Engineer: The target is MymaA.19257.a.B3 from Mycobacterium, possibly a single domain of it: MAHHHHHHKLGERVSRTEMTDVTPAQLGETKVRVLNASGRGGQAADVAGALKDLGFTQPTAANDPVYADTRLDCQGQIRFGTAGQATAAAVWLVAPCTELFNDGRADDSVDLVLGTDFTTLAHNDDIDAVLSSLRPGATQPPDPTLIAKIHASSC

The starting binder is a nanobody: QVQLQESGGGLVQPGGSLRLSCAASGRLSLFSILGWFRQAPGKGREFVASISLANGRADYTDSVKGRFTISRDNAKNTMYLQMNNLKPEDTATYYCAREKGISRSRSEADYGHWGQGTQVTVSS

Where does it sit?

Analyst: Against the target's helical residues G49, A50, D53, L54, V94, I127, D128, L131 and S132, and its loop residues T120 to N124 and R135. Numbering is sequential along each chain, with no antibody scheme. Every structure and outcome here is predicted, and no binding has been measured. Each trial is compared with the parent, the best design up to that point.

Engineer: The first trial is N55D, in CDR2. The binder's N55 hydrogen-bonds to the backbone of target K52. What happens?

Analyst: A large predicted loss, with no reliable placement of the binder. The new carboxylate would lie near target D53, so charge repulsion is a plausible cause.

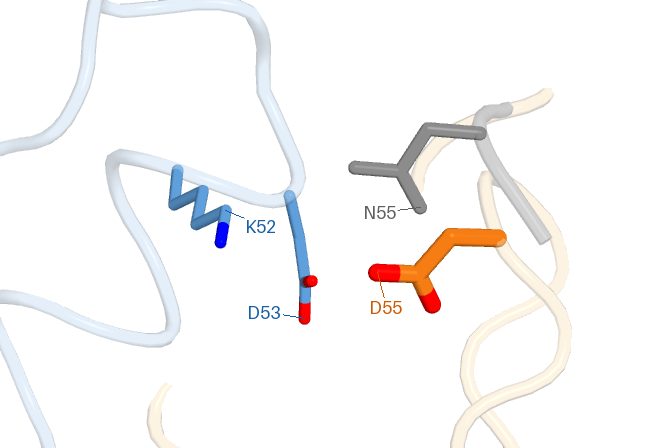
N55D near target K52 and D53, with the old side chain gray, the new one orange and target residues blue. Each close-up shows one of several predicted models, with close polar atoms joined by dashes; only those that persist from model to model count as bonds in the text.

Engineer: What about S52K? This CDR2 serine rests against target D53.

Analyst: The predicted loss is large, and the binder finds no dependable pose. Lysine would complement the aspartate's charge, but it is probably too long for the space.

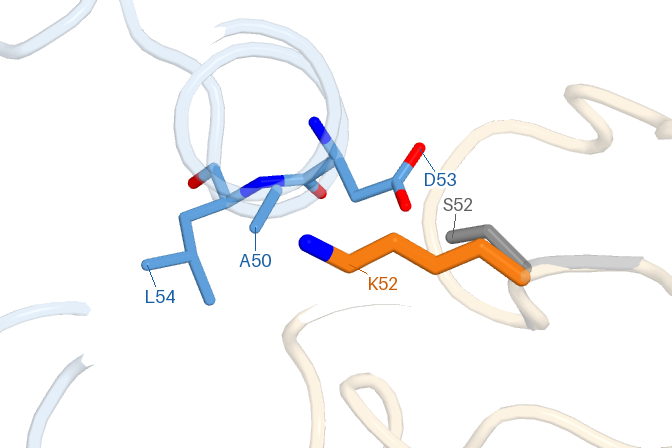
S52K laid onto the parent's pose, near target A50, D53 and L54.

Engineer: And N55S, replacing the asparagine that bonds to the target's K52 backbone?

Analyst: That brings a large predicted gain and becomes the parent. S55 nestles against target D53 and hydrogen-bonds to it, while binder R57 eases off target K52. A short, neutral hydroxyl seems to fit well beside the carboxylate.

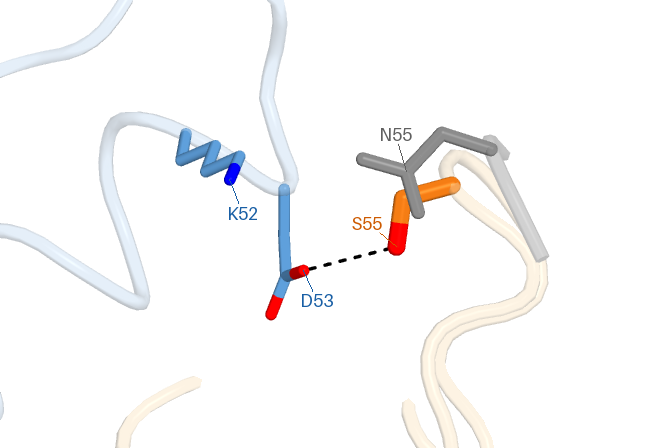
N55S with target K52 and D53.

Engineer: In CDR3, I102 lies against target L54, L121 and H123. How does I102Y fare?

Analyst: It is a clear predicted gain, so it joins N55S in the parent. Y102 gives up L121, keeps L54 and H123, and hydrogen-bonds to target D128. The backbone of binder K100 also bonds to H123. Tyrosine likely suits this mixed surface by offering both a broad ring and a polar tip.

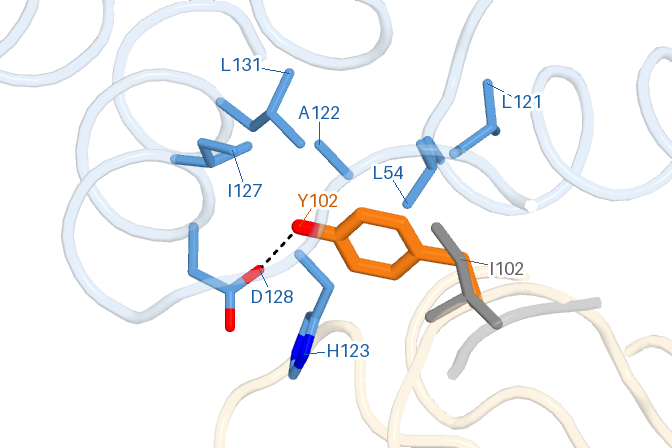
I102Y among target L54, L121, H123 and D128.

Engineer: Next is L30I/R57H. L30, in CDR1, leans on target R135. R57, in CDR2, forms a salt bridge with target D53, bonds to the G49 backbone and lies against K52.

Analyst: The pair earns a clear predicted gain, and both swaps carry forward. I30 only grazes target S132 and R135, and H57 grazes D53. Binder R104, already paired with D53, takes over the G49 backbone bond. Removing a positive charge beside target K52 may help, but the swaps can't be credited separately.

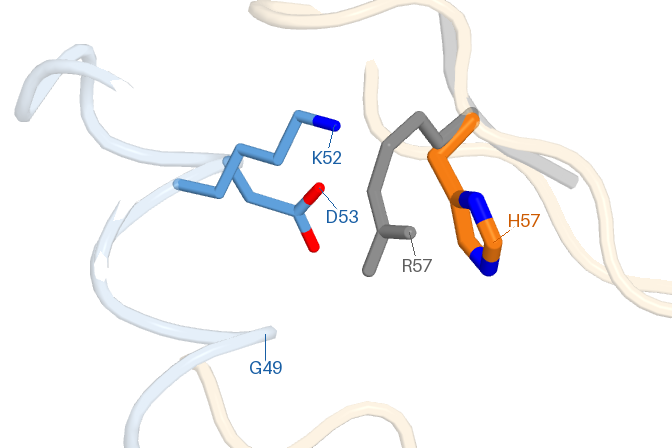
R57H near target G49, K52 and D53.

Engineer: Binder S32 has no consistent contact with the target. What does S32R do?

Analyst: It causes a large predicted loss. R32 reaches target H123 and the pose shifts. Binder F31 bonds to H123 through its backbone, and Y102 trades its bond to target D128 for one to D53. The bond from binder K100 to H123 disappears. The added bulk apparently displaces a better arrangement.

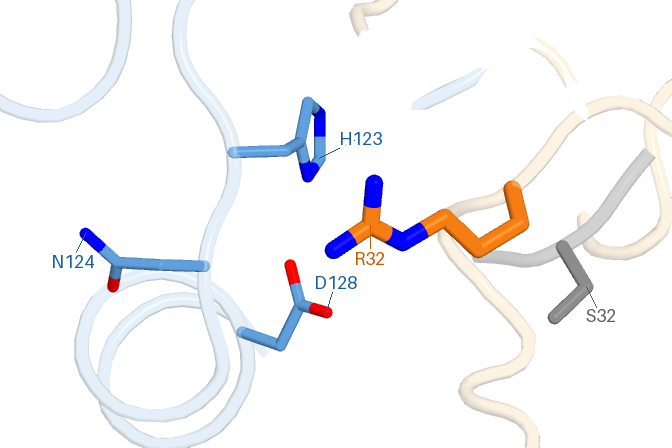
S32R near target H123, N124 and D128.

Engineer: What of A54V? The binder's A54, in CDR2, brushes target D53 and R135.

Analyst: A clear predicted loss, so the parent stands. Valine brushes the same residues, and the contacts don't explain the difference.

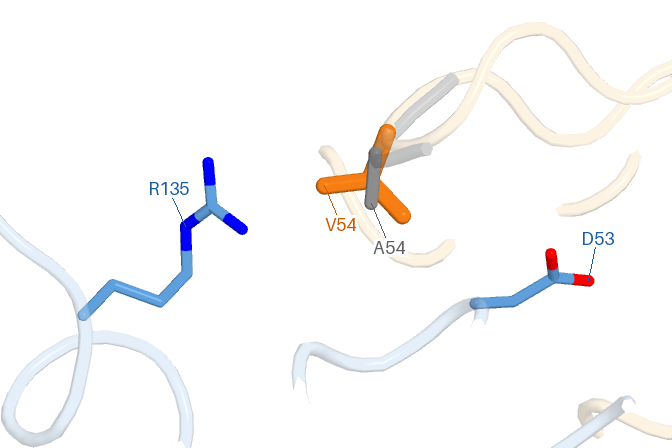
A54V with target D53 and R135.

Engineer: S55N restores asparagine where the serine touches and hydrogen-bonds to target D53. Does that matter in this parent?

Analyst: Yes, the predicted loss is large. Asparagine makes the same kinds of contact with D53, so the bond alone can't account for serine's advantage. Its smaller size may be what counts.

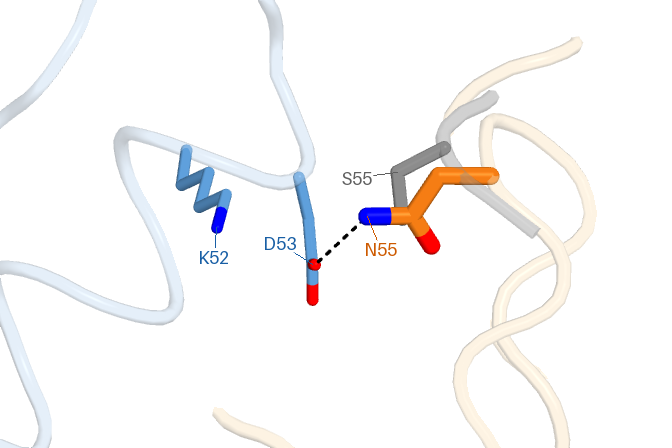
S55N beside target K52 and D53.

Engineer: Now F31K/S55R. F31, in CDR1, lies across target L54, D128, L131, S132 and R135, and S55 bonds to target D53.

Analyst: Together they give a large predicted loss, and the pose becomes uncertain. Lysine would bring charge to the target's leucines, and arginine may crowd D53. Either could be responsible.

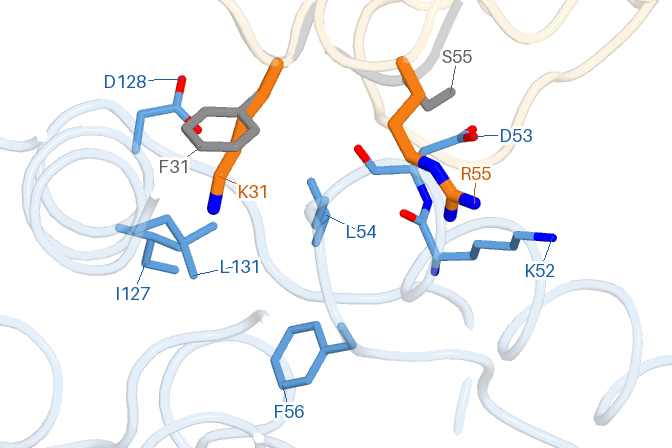
F31K/S55R laid onto the parent's pose, near target D53, L54, D128 and L131.

Engineer: How about S52R, again at the serine resting against target D53?

Analyst: The result is a large predicted loss without a trustworthy pose. Both lysine and arginine fare poorly here, which suggests that room matters more than an opposite charge.

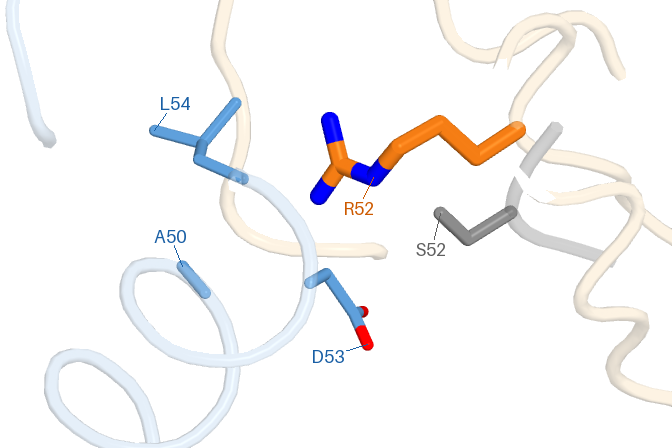
S52R near target A50, D53 and L54.

Engineer: Y102 contacts target L54 and H123 and bonds to D128. What follows from Y102A?

Analyst: A large predicted loss. Alanine only skims target A50, L121 and H123. Binder G101 replaces K100 as the backbone partner of H123, and binder R27 pairs with target D125, but these changes evidently don't make up for the missing tyrosine.

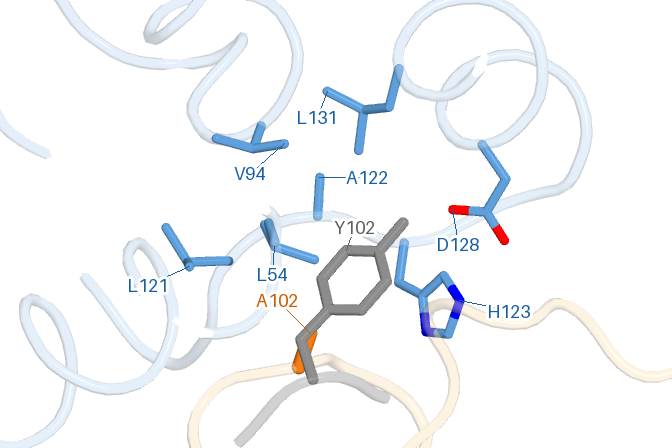
Y102A among target L54, L121, H123 and D128.

Engineer: Y102H puts a different ring in that spot between target L54, H123 and D128. And the outcome?

Analyst: This too is a large predicted loss. Histidine keeps L54 and H123 but makes no bond to D128. Its smaller, more polar ring probably fills the site less well.

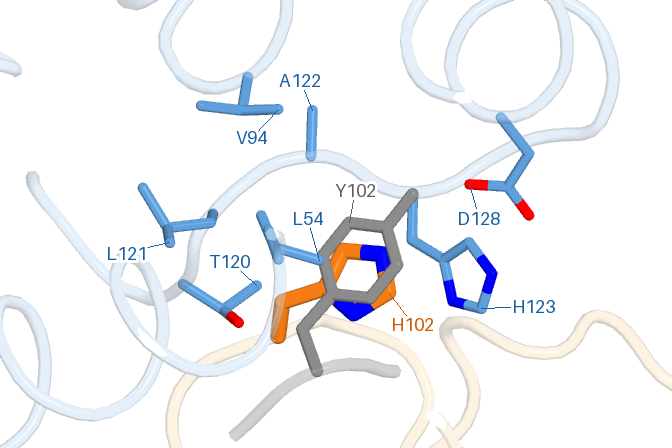
Y102H with target L54, H123 and D128.

Engineer: Then F31L/S55N, changing the phenylalanine on the target's L54 and L131 patch and the serine bonded to D53?

Analyst: The predicted loss is large, and no convincing pose emerges. S55N is costly by itself, so leucine's share is unclear. S55N alone does keep a pose, which hints that the phenylalanine helps seat the binder.

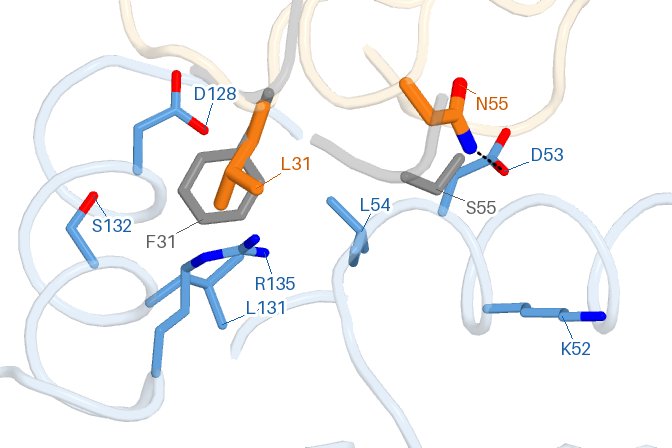
F31L/S55N near target D53, L54, L131 and R135.

Engineer: Consider S52A/Y102W. The serine touches target D53, and the tyrosine meets L54, H123 and D128.

Analyst: The prediction is essentially unchanged, and the parent stays. A52 still touches D53. W102 lacks the hydrogen bond to D128 but spreads over target L54, V94, H123, I127, D128 and L131, while binder I30 settles against R135. Wider nonpolar contact may replace the bond, though the swaps could also offset each other.

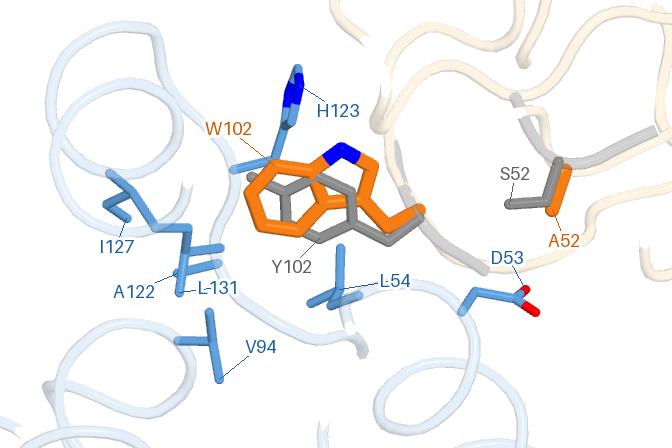
S52A/Y102W among target D53, L54, V94, H123, I127 and L131.

Engineer: Y102I returns to isoleucine in place of the tyrosine bonded to target D128. What comes of it?

Analyst: A clear predicted loss, milder than with alanine or histidine. I102 contacts target A50, L54, L121 and H123, and its backbone bonds to T120 and L121. However, the bonds to D128 and from binder K100 to H123 are gone. Nonpolar bulk seems to supply part of what tyrosine offers.

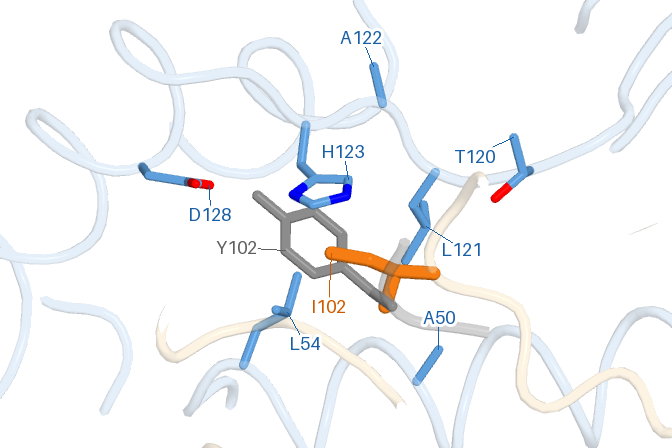
Y102I among target A50, L54, T120, L121 and H123.

Engineer: Binder I30 only grazes target S132 and R135. How does I30T do?

Analyst: It produces a large predicted loss. T30 has no lasting target contact. Binder F31 leaves target S132, K100 loses its bond to target H123, and Y102 picks up target T120 and L121. Isoleucine may help position CDR1, and so matter more than its light contact suggests.

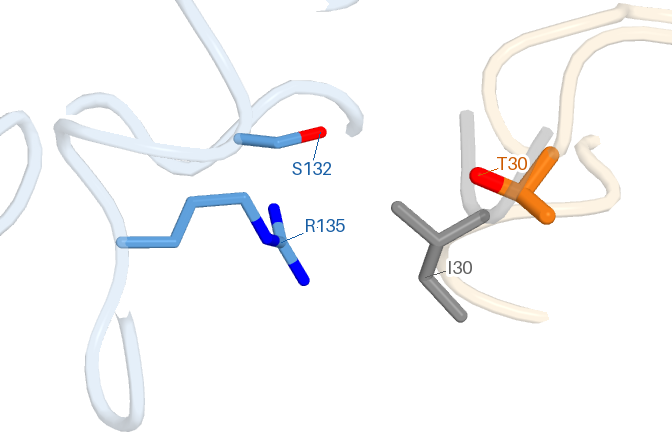
I30T near target S132 and R135.

Engineer: What about Y102R/R104W, both in CDR3? Y102 meets target L54, H123 and D128, while R104 bonds to the G49 backbone and forms a salt bridge with D53.

Analyst: A large loss is predicted. R102 takes up a salt bridge with D53 and still touches L54 and H123, but W104 hardly reaches D53. The bonds to target G49 and D128 vanish, as does that from binder K100 to H123. Relocating the salt bridge appears insufficient, though neither swap can be blamed alone.

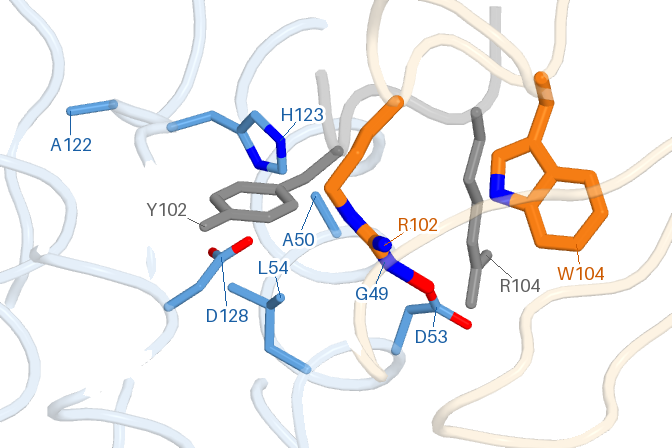
Y102R/R104W near target G49, D53, L54, H123 and D128.

Engineer: And A54G/G101S? Binder A54 brushes target D53 and R135, and G101, in CDR3, brushes target H123.

Analyst: They amount to a large predicted loss. G54 keeps the same light contacts, S101 hydrogen-bonds to target T120, and binder Y102 adds target L121 and A122. The contacts don't explain it. Adding one glycine and removing another might disturb the shapes of the loops.

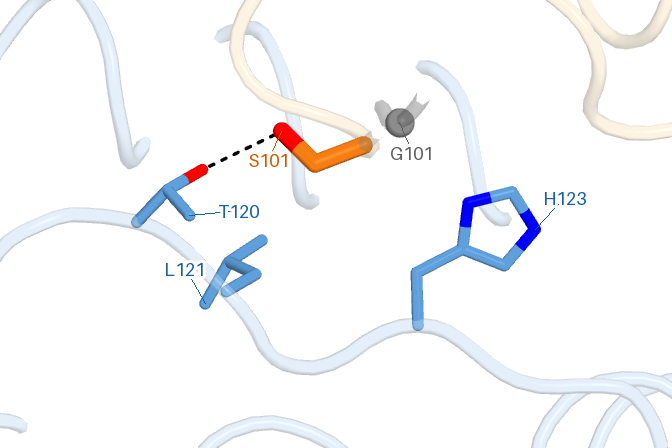
G101S near target T120, L121 and H123.

Engineer: Which design is best overall?

Analyst: The one carrying L30I/N55S/R57H/I102Y, a large predicted gain over the start with a confidently modelled interface: QVQLQESGGGLVQPGGSLRLSCAASGRLSIFSILGWFRQAPGKGREFVASISLASGHADYTDSVKGRFTISRDNAKNTMYLQMNNLKPEDTATYYCAREKGYSRSRSEADYGHWGQGTQVTVSS

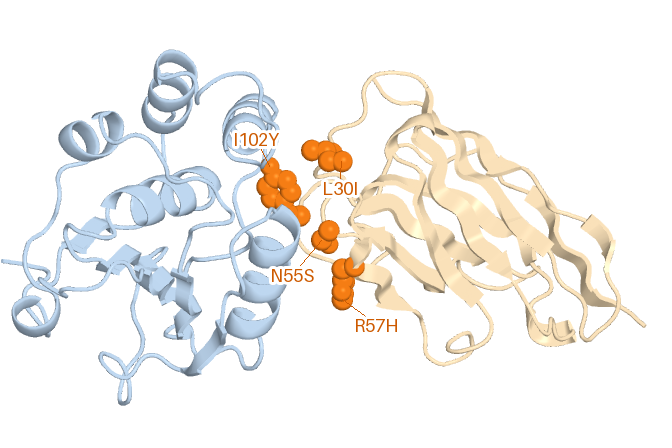
The whole final complex, with the target pale blue, the binder pale orange and side chains that differ from the start as orange spheres.

Engineer: So what does this target want from a binder?

Analyst: The predictions favor an interface built around target D53 and the surface formed by L54, H123, D128 and L131. Beside D53, they favor small, neutral side chains: serine at binder 55, and serine or possibly alanine at 52. Binder R104 supplies the salt bridge and the bond to target G49, though it is never changed alone.

At binder 102, they favor a large, mostly nonpolar aromatic. Tyrosine covers target L54 and H123 and reaches D128, and tryptophan holds level when paired with S52A. Binder F31 covers the target's leucine patch, although it too is only changed alongside another swap. Hydrogen bonds from binder S29 to target D128 and from the K100 backbone to target H123 complete the interface. I30 and H57 are favored as a pair.

On the binder, the predictions argue against long basic side chains at 32 and 52, aspartate or asparagine at 55, smaller residues at 102, threonine at 30 and valine at 54. Fit appears to count for more than added charge, and a new contact is no guarantee of a predicted gain.